Reading substitutions in a minibinder against an Amycolatopsis DUF6292 domain-containing protein

Target sequence: MDIDDSTPQWRRLCHYVSEVAVAVGVGPEACCCSPDTRANAYIAVEHRIPRYAERDVALLWDEENGWAVAVETGCGEDLLVLHYLDGEITPAPDVVADFLDSVVLSTPAATPHPIG

Starting binder, 94 residues: SSWFYRFAIRVLERVSSGDSKAEEILEILEELERLSELKDLEEVQYTERDLKNRLDDIVRNSNISDEDKDFLLRFIRSFAKFLIYQHELRRRAQ

Structure prediction before any mutation:
């Protein structure tokens, strides 16, 4: 989130990102936008992906690639992109929310725990 | 540093209108700025966990309301992850 309000287009992007955040169940404190030469954004979501149950999940956005779902890789704090959302770069917030849900549902735990 | 202060005020207004303890919040956010700029991100080698732990300690020792602590801790968590993501973008651009 850029505190300086230097352009109306930047404010519209940040507003759009905040609408997506609401659609995925988090508030504006979970959103950050960067106005660098390629605009980008990050949403820290509360969802867990069963295959990566111990890792935090994020929605990433940039103006070239659109939305993606990623997980933290642990040591080194790199991000592993699992899926890109095909289609529009800035689709409706509900489309992004459905995408995130589909990634969660389509990435099940690799093997059931035999003890439990 | 002045944009951190303006950002802190906006955050406080969204969580608790009329909070007159902005000075303590400002001190917390100034420490965030110092931690995020202490060294270049690669040399500090700080992870999201290390950054979160240090910032959590700062917020928990403050004299602000539990609601404001919870909001600030959630914000700090997201901000720390965003800093790591920005570091990765800069690293890949090189």
């Amino acid at each position: 989130m850029d505190i300086d309000d230097s352009t109306p287009q930047w404010r519209r992007l940040c507003h759009y990102v905040s609408e997506v955040a609401v659609a995925v169940g988090v508030g504006p404190e979970a959103c950050c936008c960067s106005p660098d030469t390629r605009a980008n954004a990050y949403i820290a979501v509360e969802h867990r992906i069963p295959r990566y149950a111990e890792r935090d999940v994020a929605l990433l956005w940039d103006e070239e690639n659109g939305w993606a779902v990623a997980v933290e890789t642990g040591c080194g704090e790199d991000l592993l992109v699992l899926h890109y959302l095909d289609g529009e770069i800035t689709p409706a917030p509900d489309v992004v929310a459905d995408f995130l849900d589909s990634v969660v549902l389509s990435t099940p735990a690799a093997t059931p725990h035999p003890i439990g | 540093s002045s944009w951190f202060y303006r950002f802190a005020i906006r955050v406080l207004e969204r969580v608790s209108s009329g909070d007159s303890k902005a000075e303590e919040i400002l001190e917390i956010l100034e420490e965030l700025e110092r931690l995020s700029e202490l060294k270049d991100l690669e040399e500090v080698q700080y992870t999201e966990r290390d950054l979160k732990n240090r910032l959590d300690d700062i917020v928990r020792n403050s004299n602000i309301s539990d609601e404001d602590k919870d909001f600030l801790l959630r914000f700090i968590r997201s901000f720390a992850k965003f800093l790591i993501y920005q570091h990765e973008l800069r690293r890949r651009a090189q």

The target site includes a short helix (Pro28 to Ala30), strands bearing Cys32, Tyr42 and Leu60, and loops rich in acidic residues. All structures and outcomes here are model predictions, not measurements. Each mutant is compared with the parent, the best design so far, and substitutions always refer to the binder.

1. Q: Does the mutant with R10S, F75L, F82H and Y85L hold the target more tightly? A: Seemingly not; its predicted grip loosens. Helix 1 loses a charge and helix 4 has three aromatic side chains replaced. Neither design can be placed reliably on the target, so contacts cannot explain the result.

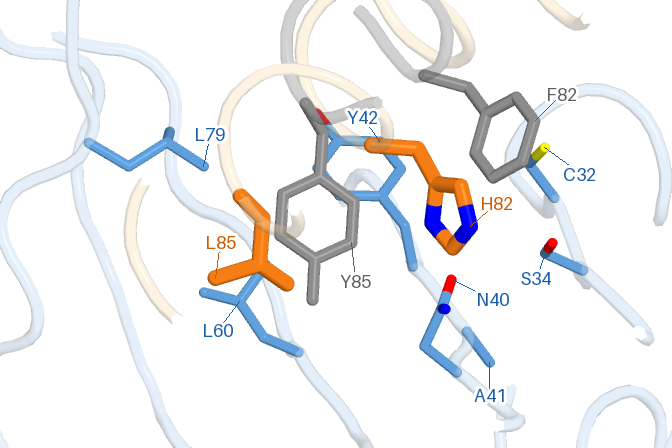
F82H and Y85L near target Cys32, Tyr42 and Leu60, with old side chains gray, new ones orange and target residues blue. Each close-up shows one of several predicted models, with close polar atoms joined by dashes; a bond that most other predictions lack is treated as absent in the text.

2. Q: After F7H and D57E, does the binder attach better? A: Yes, it is predicted to attach better. A definite placement emerges, with binder His7 in helix 1 resting against target Cys32 and hydrogen-bonding to the target Cys31 backbone, which a phenylalanine side chain cannot do. Binder Glu57 makes no lasting contact, though neither substitution is tested alone. Both carry forward.

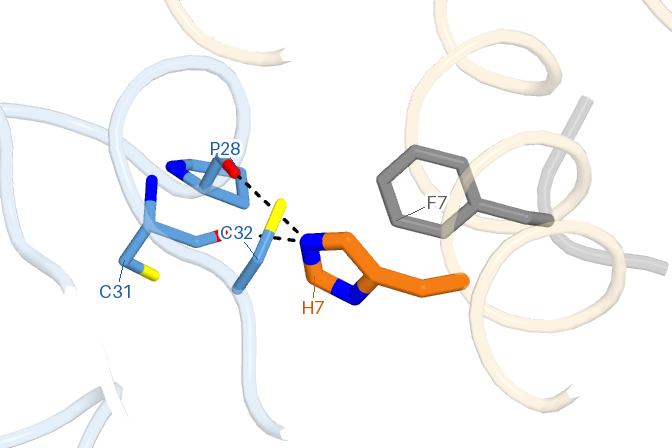
F7H beside target Pro28, Cys31 and Cys32, with the old binder overlaid on the new pose.

3. Q: What would you expect from F82H alone? A: Expect weaker binding. Binder Phe82 in helix 4 lies against target Cys32, Cys33, Ser34 and Tyr42; with histidine, the binder's placement becomes uncertain. In this parent, the smaller, more polar ring may supply too little packing.

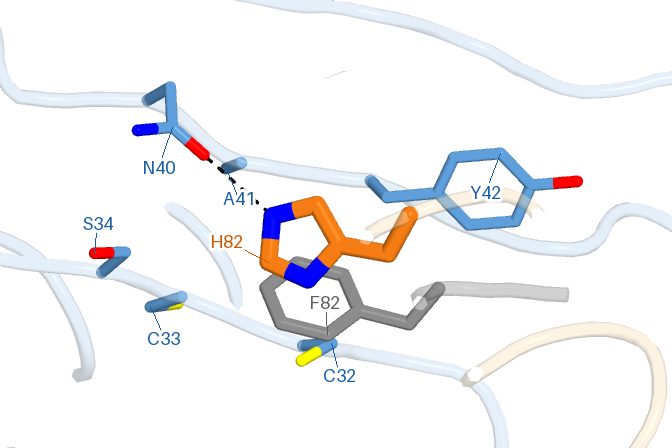
F82H among target Cys32, Cys33, Ser34 and Tyr42.

4. Q: What are F4L and F79A likely to do to binding? A: Diminish it greatly, the prediction says. Binder Phe4 in helix 1 has no stable target contact, Phe79 in helix 4 meets target Cys32, and the mutant finds no convincing fit. Removing the rings may cost packing at the interface or within the binder, but their effects cannot be separated.

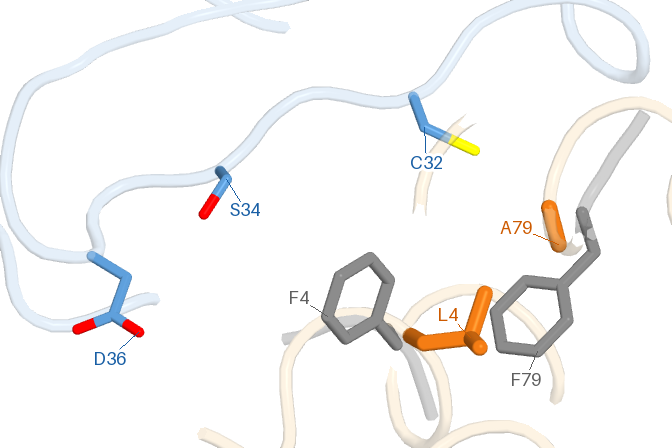
F79A and F4L with target Cys32, Ser34 and Asp36.

5. Q: Is S78G likely to harm binding? A: Yes, it is predicted to be harmful. Binder Ser78 sits against target Ala30, whereas the glycine mutant has no reliable placement. Glycine removes the contacting side chain and may also make helix 4 less stable.

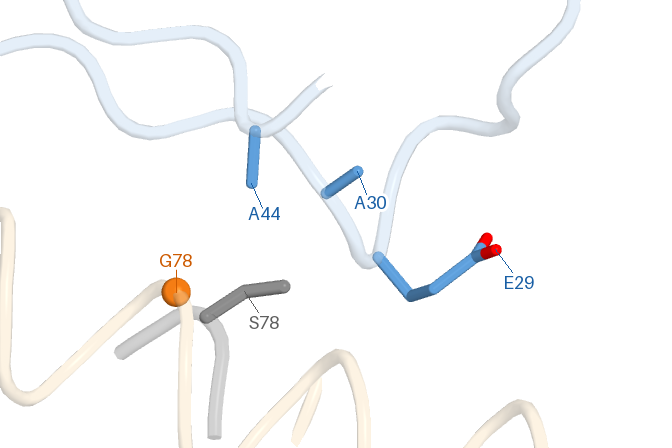
S78G near target Glu29, Ala30 and Ala44.

6. Q: How does K81Q alter the interaction? A: The computed interaction is essentially unaltered. Binder Lys81 in helix 4 leans on target Tyr42 and forms salt bridges with target Asp56 and Glu72. Glutamine keeps only the tyrosine contact, suggesting that these bridges add little overall. The parent stays.

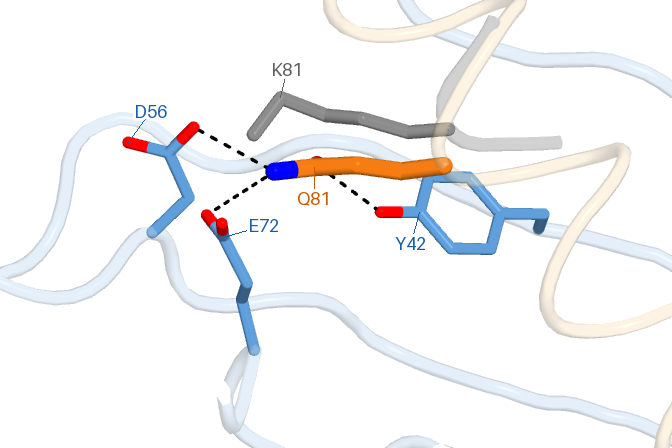
K81Q with target Tyr42, Asp56 and Glu72.

7. Q: Does the mutant with R10S, Q45R, R49A and K81G hold on more tightly? A: Seemingly yes, as modelled. In binder helix 3, Arg45 settles against target Gly76 and Glu77, an acidic loop that glutamine only grazes, and Ala49 gains contact with target Cys75. Binder Gly81 gives up the lysine's salt bridges, while binder Arg77 now meets target Asp56. Binder position 10 still has no steady partner. Better loop contact may help, though no substitution is isolated. All carry forward.

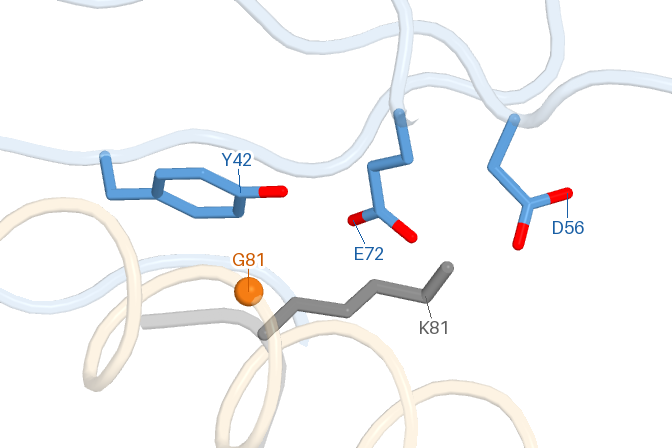
K81G with target Tyr42, Asp56 and Glu72.

8. Q: After F82H and Y85F, does the binder attach better? A: Yes, predicted attachment improves. Binder His82 keeps the phenylalanine's neighbours and adds a hydrogen bond to target Asn40. Binder Phe85, lacking the hydroxyl, loses a hydrogen bond to the target Trp61 backbone but nestles against hydrophobic target Leu60, Trp61 and Leu79. Since F82H alone fares worse in mutant 3, its value may depend on Phe85 or earlier substitutions, or Y85F may outweigh its cost. Both carry forward.

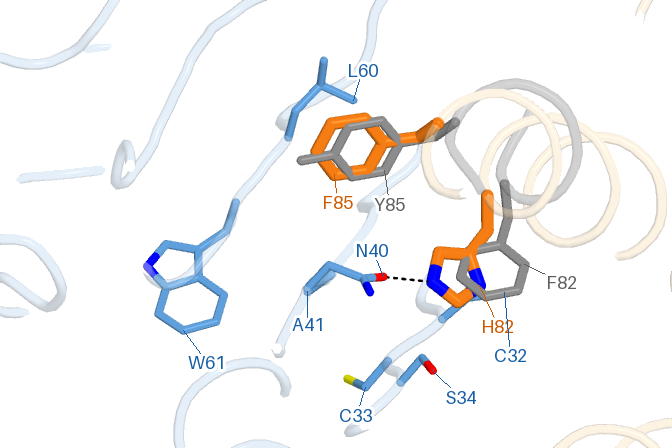
Y85F and F82H near target Cys32, Asn40, Leu60 and Trp61.

9. Q: What would you expect from W3L with G81M? A: Expect weaker binding. Binder Trp3 in helix 1 covers target Cys31 and Cys32, contacts that leucine does not sustain. Binder Met81 presses on target Tyr42 and Leu79, which glycine only skims, while binder Arg77 loses its hydrogen bond to the target Val45 backbone. Either the lost ring or the added bulk could be responsible.

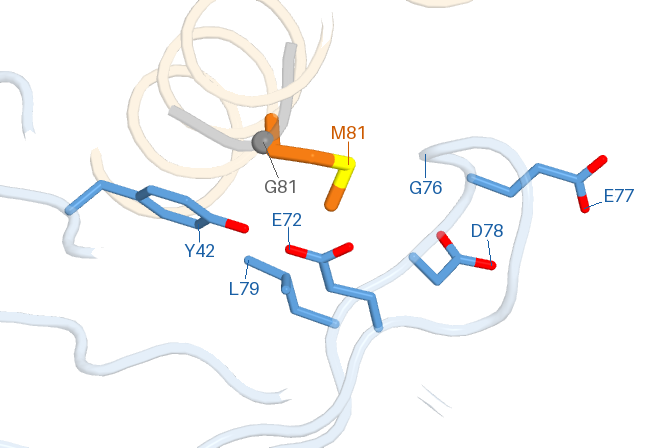
G81M beside target Tyr42, Glu72 and Leu79.

10. Q: What are H7F, L41N, F71K and H82Q likely to do to binding? A: They are predicted to diminish it. Binder position 7 loses target Pro28, and position 41 loses a faint touch on target Asp78. Binder Lys71 still meets target Glu29. Binder Gln82 retains the hydrogen bond to target Asn40 and adds one to the target Cys33 backbone, but packs less broadly. Lost packing may matter, though the cause is not isolated.

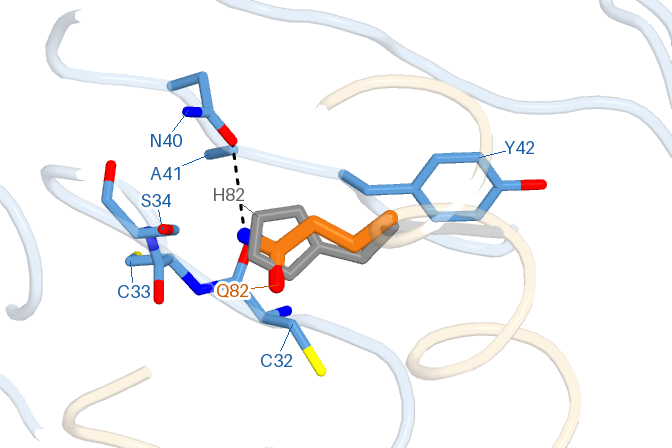
H82Q among target Cys32, Cys33, Asn40 and Tyr42.

11. Q: Is S1K likely to harm binding? A: No, it is predicted to be neutral. Binder Ser1 only brushes target Asp5, and lysine finds no regular partner, perhaps because the chain end is too mobile to hold a salt bridge. The parent stays.

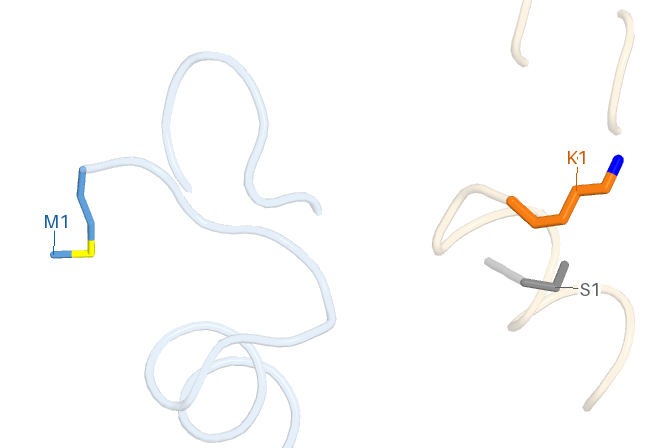
S1K near target Met1.

12. Q: How does S78N alter the interaction? A: The modelled interaction is diminished. Binder Ser78 hydrogen-bonds to the target Glu29 backbone. Asparagine bonds to the target Ala44 backbone instead, and binder His82 loses contact with target Ser34. Together with S78G, this suggests a snug spot suited to serine's small size and hydroxyl.

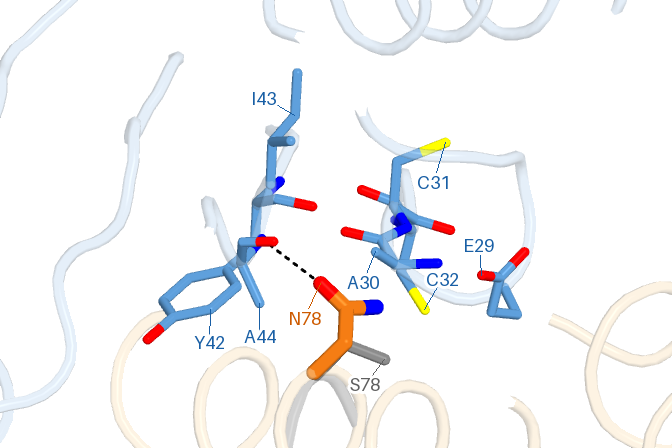
S78N among target Glu29, Ala30, Cys31 and Ala44.

13. Q: Does the mutant with R74E, F75L, F79K and F85H hold on more tightly? A: Seemingly not; its predicted grip loosens sharply, and no dependable placement remains. Binder Arg74 forms a salt bridge with target Glu29, which glutamate would tend to repel. Binder Phe85 gives way to a polar ring at a hydrophobic patch. Binder Phe75 and Phe79 touch the target only lightly but may support the fold. Any of these helix 4 changes could contribute.

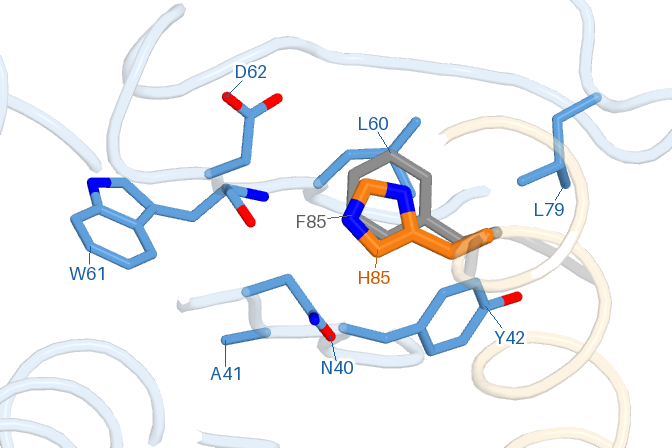
F85H near target Leu60, Trp61 and Leu79, with the mutant overlaid on the parent's pose.

14. Q: After E48N and A49S, does the binder attach better? A: No, it is predicted to attach about as before. In helix 3, binder Asn48 removes a negative charge near target Glu72, and binder Ser49 merely grazes target Cys75 and Glu77. Binder Arg45 gains a salt bridge with target Asp78. The contacts do not explain why this brings no gain. The parent stays.

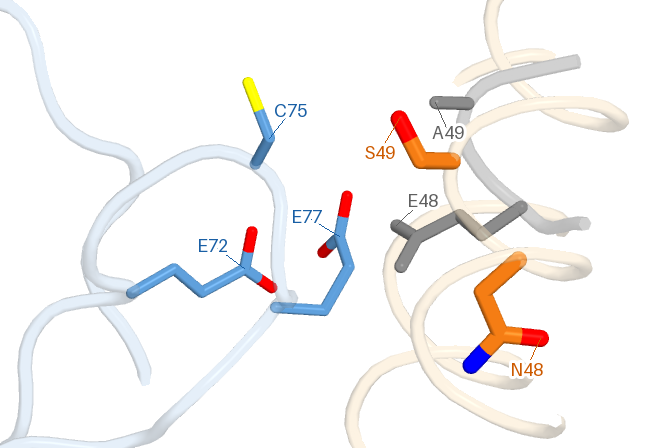
A49S and E48N near target Glu72, Cys75 and Glu77.

15. Q: What would you expect from E42M? A: Expect roughly unchanged binding. Binder Glu42 in helix 3 scarcely reaches target Gly76, and methionine holds no contact, so the position seems peripheral. The parent stays.

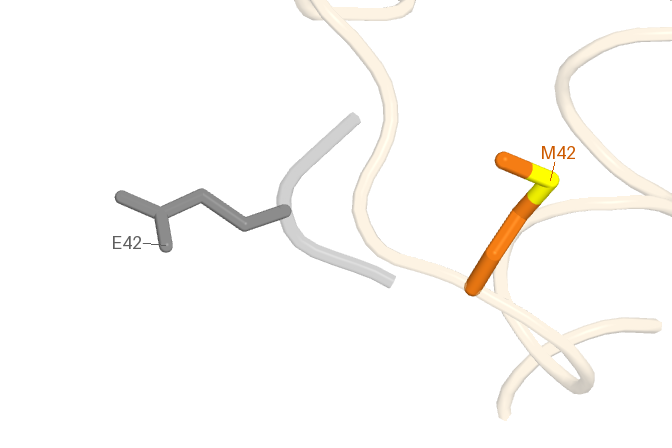
E42M, with the old binder overlaid on the new pose and no target residue close enough to draw.

16. Q: What is F71I likely to do to binding? A: Enhance it, according to the prediction. Both side chains rest against target Glu29 from helix 4, and binder Arg6 gains a distant salt bridge with target Asp5. The smaller isoleucine may fit more comfortably, but the local contacts reveal no clear reason. F71I carries forward.

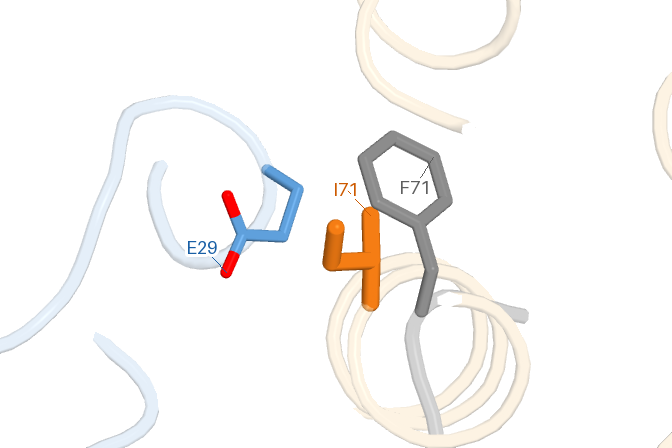
F71I beside target Glu29.

17. Q: Are L41I, K52R, R77L and E88K likely to harm binding? A: Yes, the predicted harm is large, and the placement becomes uncertain. Binder Arg77 forms a salt bridge with target Asp56 and hydrogen-bonds to the backbones of target Val45 and Val57; leucine's side chain can do neither. Binder Leu41 and Lys52 make only glancing contacts, and E88K should ease repulsion from target Asp78. R77L is thus the likeliest cause, though untested alone.

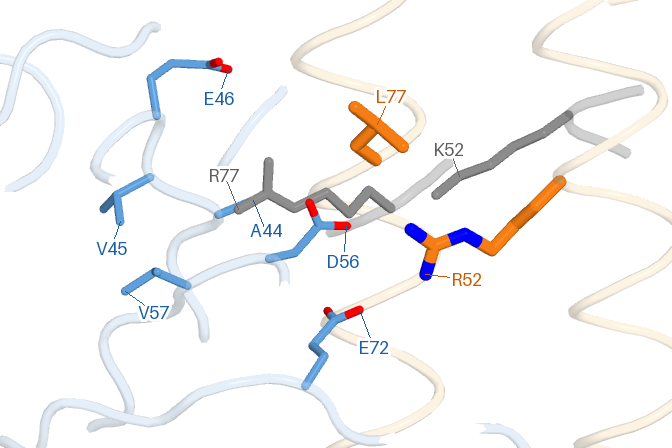
R77L and K52R near target Val45, Asp56 and Val57, with the mutant overlaid on the parent's pose.

18. Q: How does V15A alter the interaction? A: The predicted interaction is enhanced. Neither valine nor alanine at this helix 1 position steadily touches the target, so contacts offer no explanation. Alanine favors helices and may help the binder keep its shape. V15A carries forward.

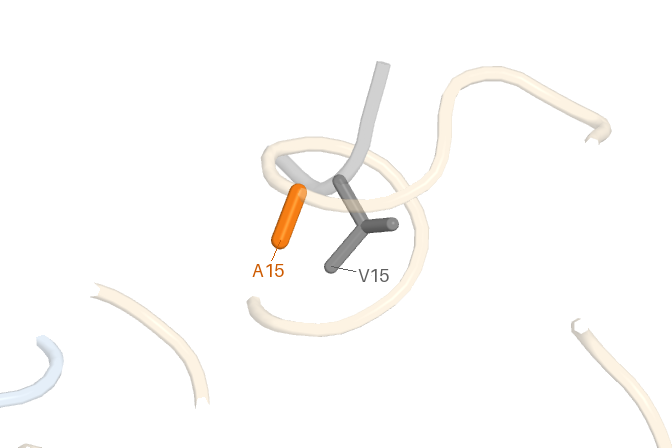
V15A, with no target residue close enough to draw.

Mutant 18 is the best design overall, with a confidently modelled interface and a far better predicted result than the start. It carries F7H, R10S, V15A, Q45R, R49A, D57E, F71I, K81G, F82H and Y85F.

Final sequence: SSWFYRHAISVLERASSGDSKAEEILEILEELERLSELKDLEEVRYTEADLKNRLDEIVRNSNISDEDKDILLRFIRSFAGHLIFQHELRRRAQ

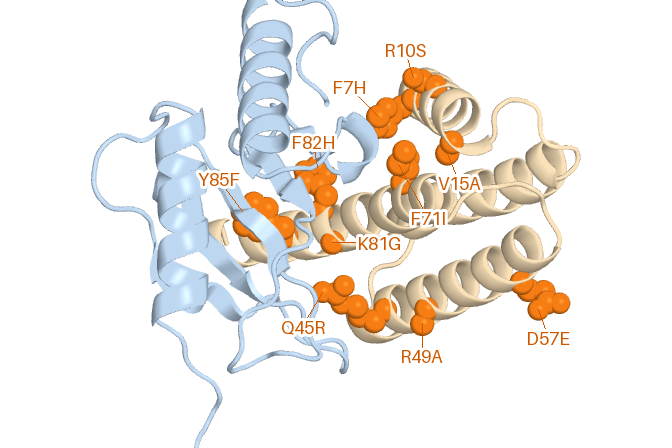
The final complex, with the target pale blue, the binder pale orange and side chains that differ from the start as orange spheres.

The predictions favor an interface carried by binder helix 4. It offers arginines at 74 and 77 to target Glu29, Glu46 and Asp56, a small serine at 78 to the target Glu29 backbone, and isoleucine rather than phenylalanine at 71. Further along, binder His82 packs and hydrogen-bonds near target Cys32 and Asn40, favored in company with hydrophobic Phe85, which meets target Leu60, Trp61 and Leu79. Around this core, binder Arg14, Arg45, Lys52 and Arg91 pair with target acids.

The predictions disfavor glycine or asparagine at binder position 78. They also disfavor combinations that remove the binder's positive charge at 74 or 77, strip its rings at 3, 79 or 85, or put methionine at 81, although individual blame there remains uncertain.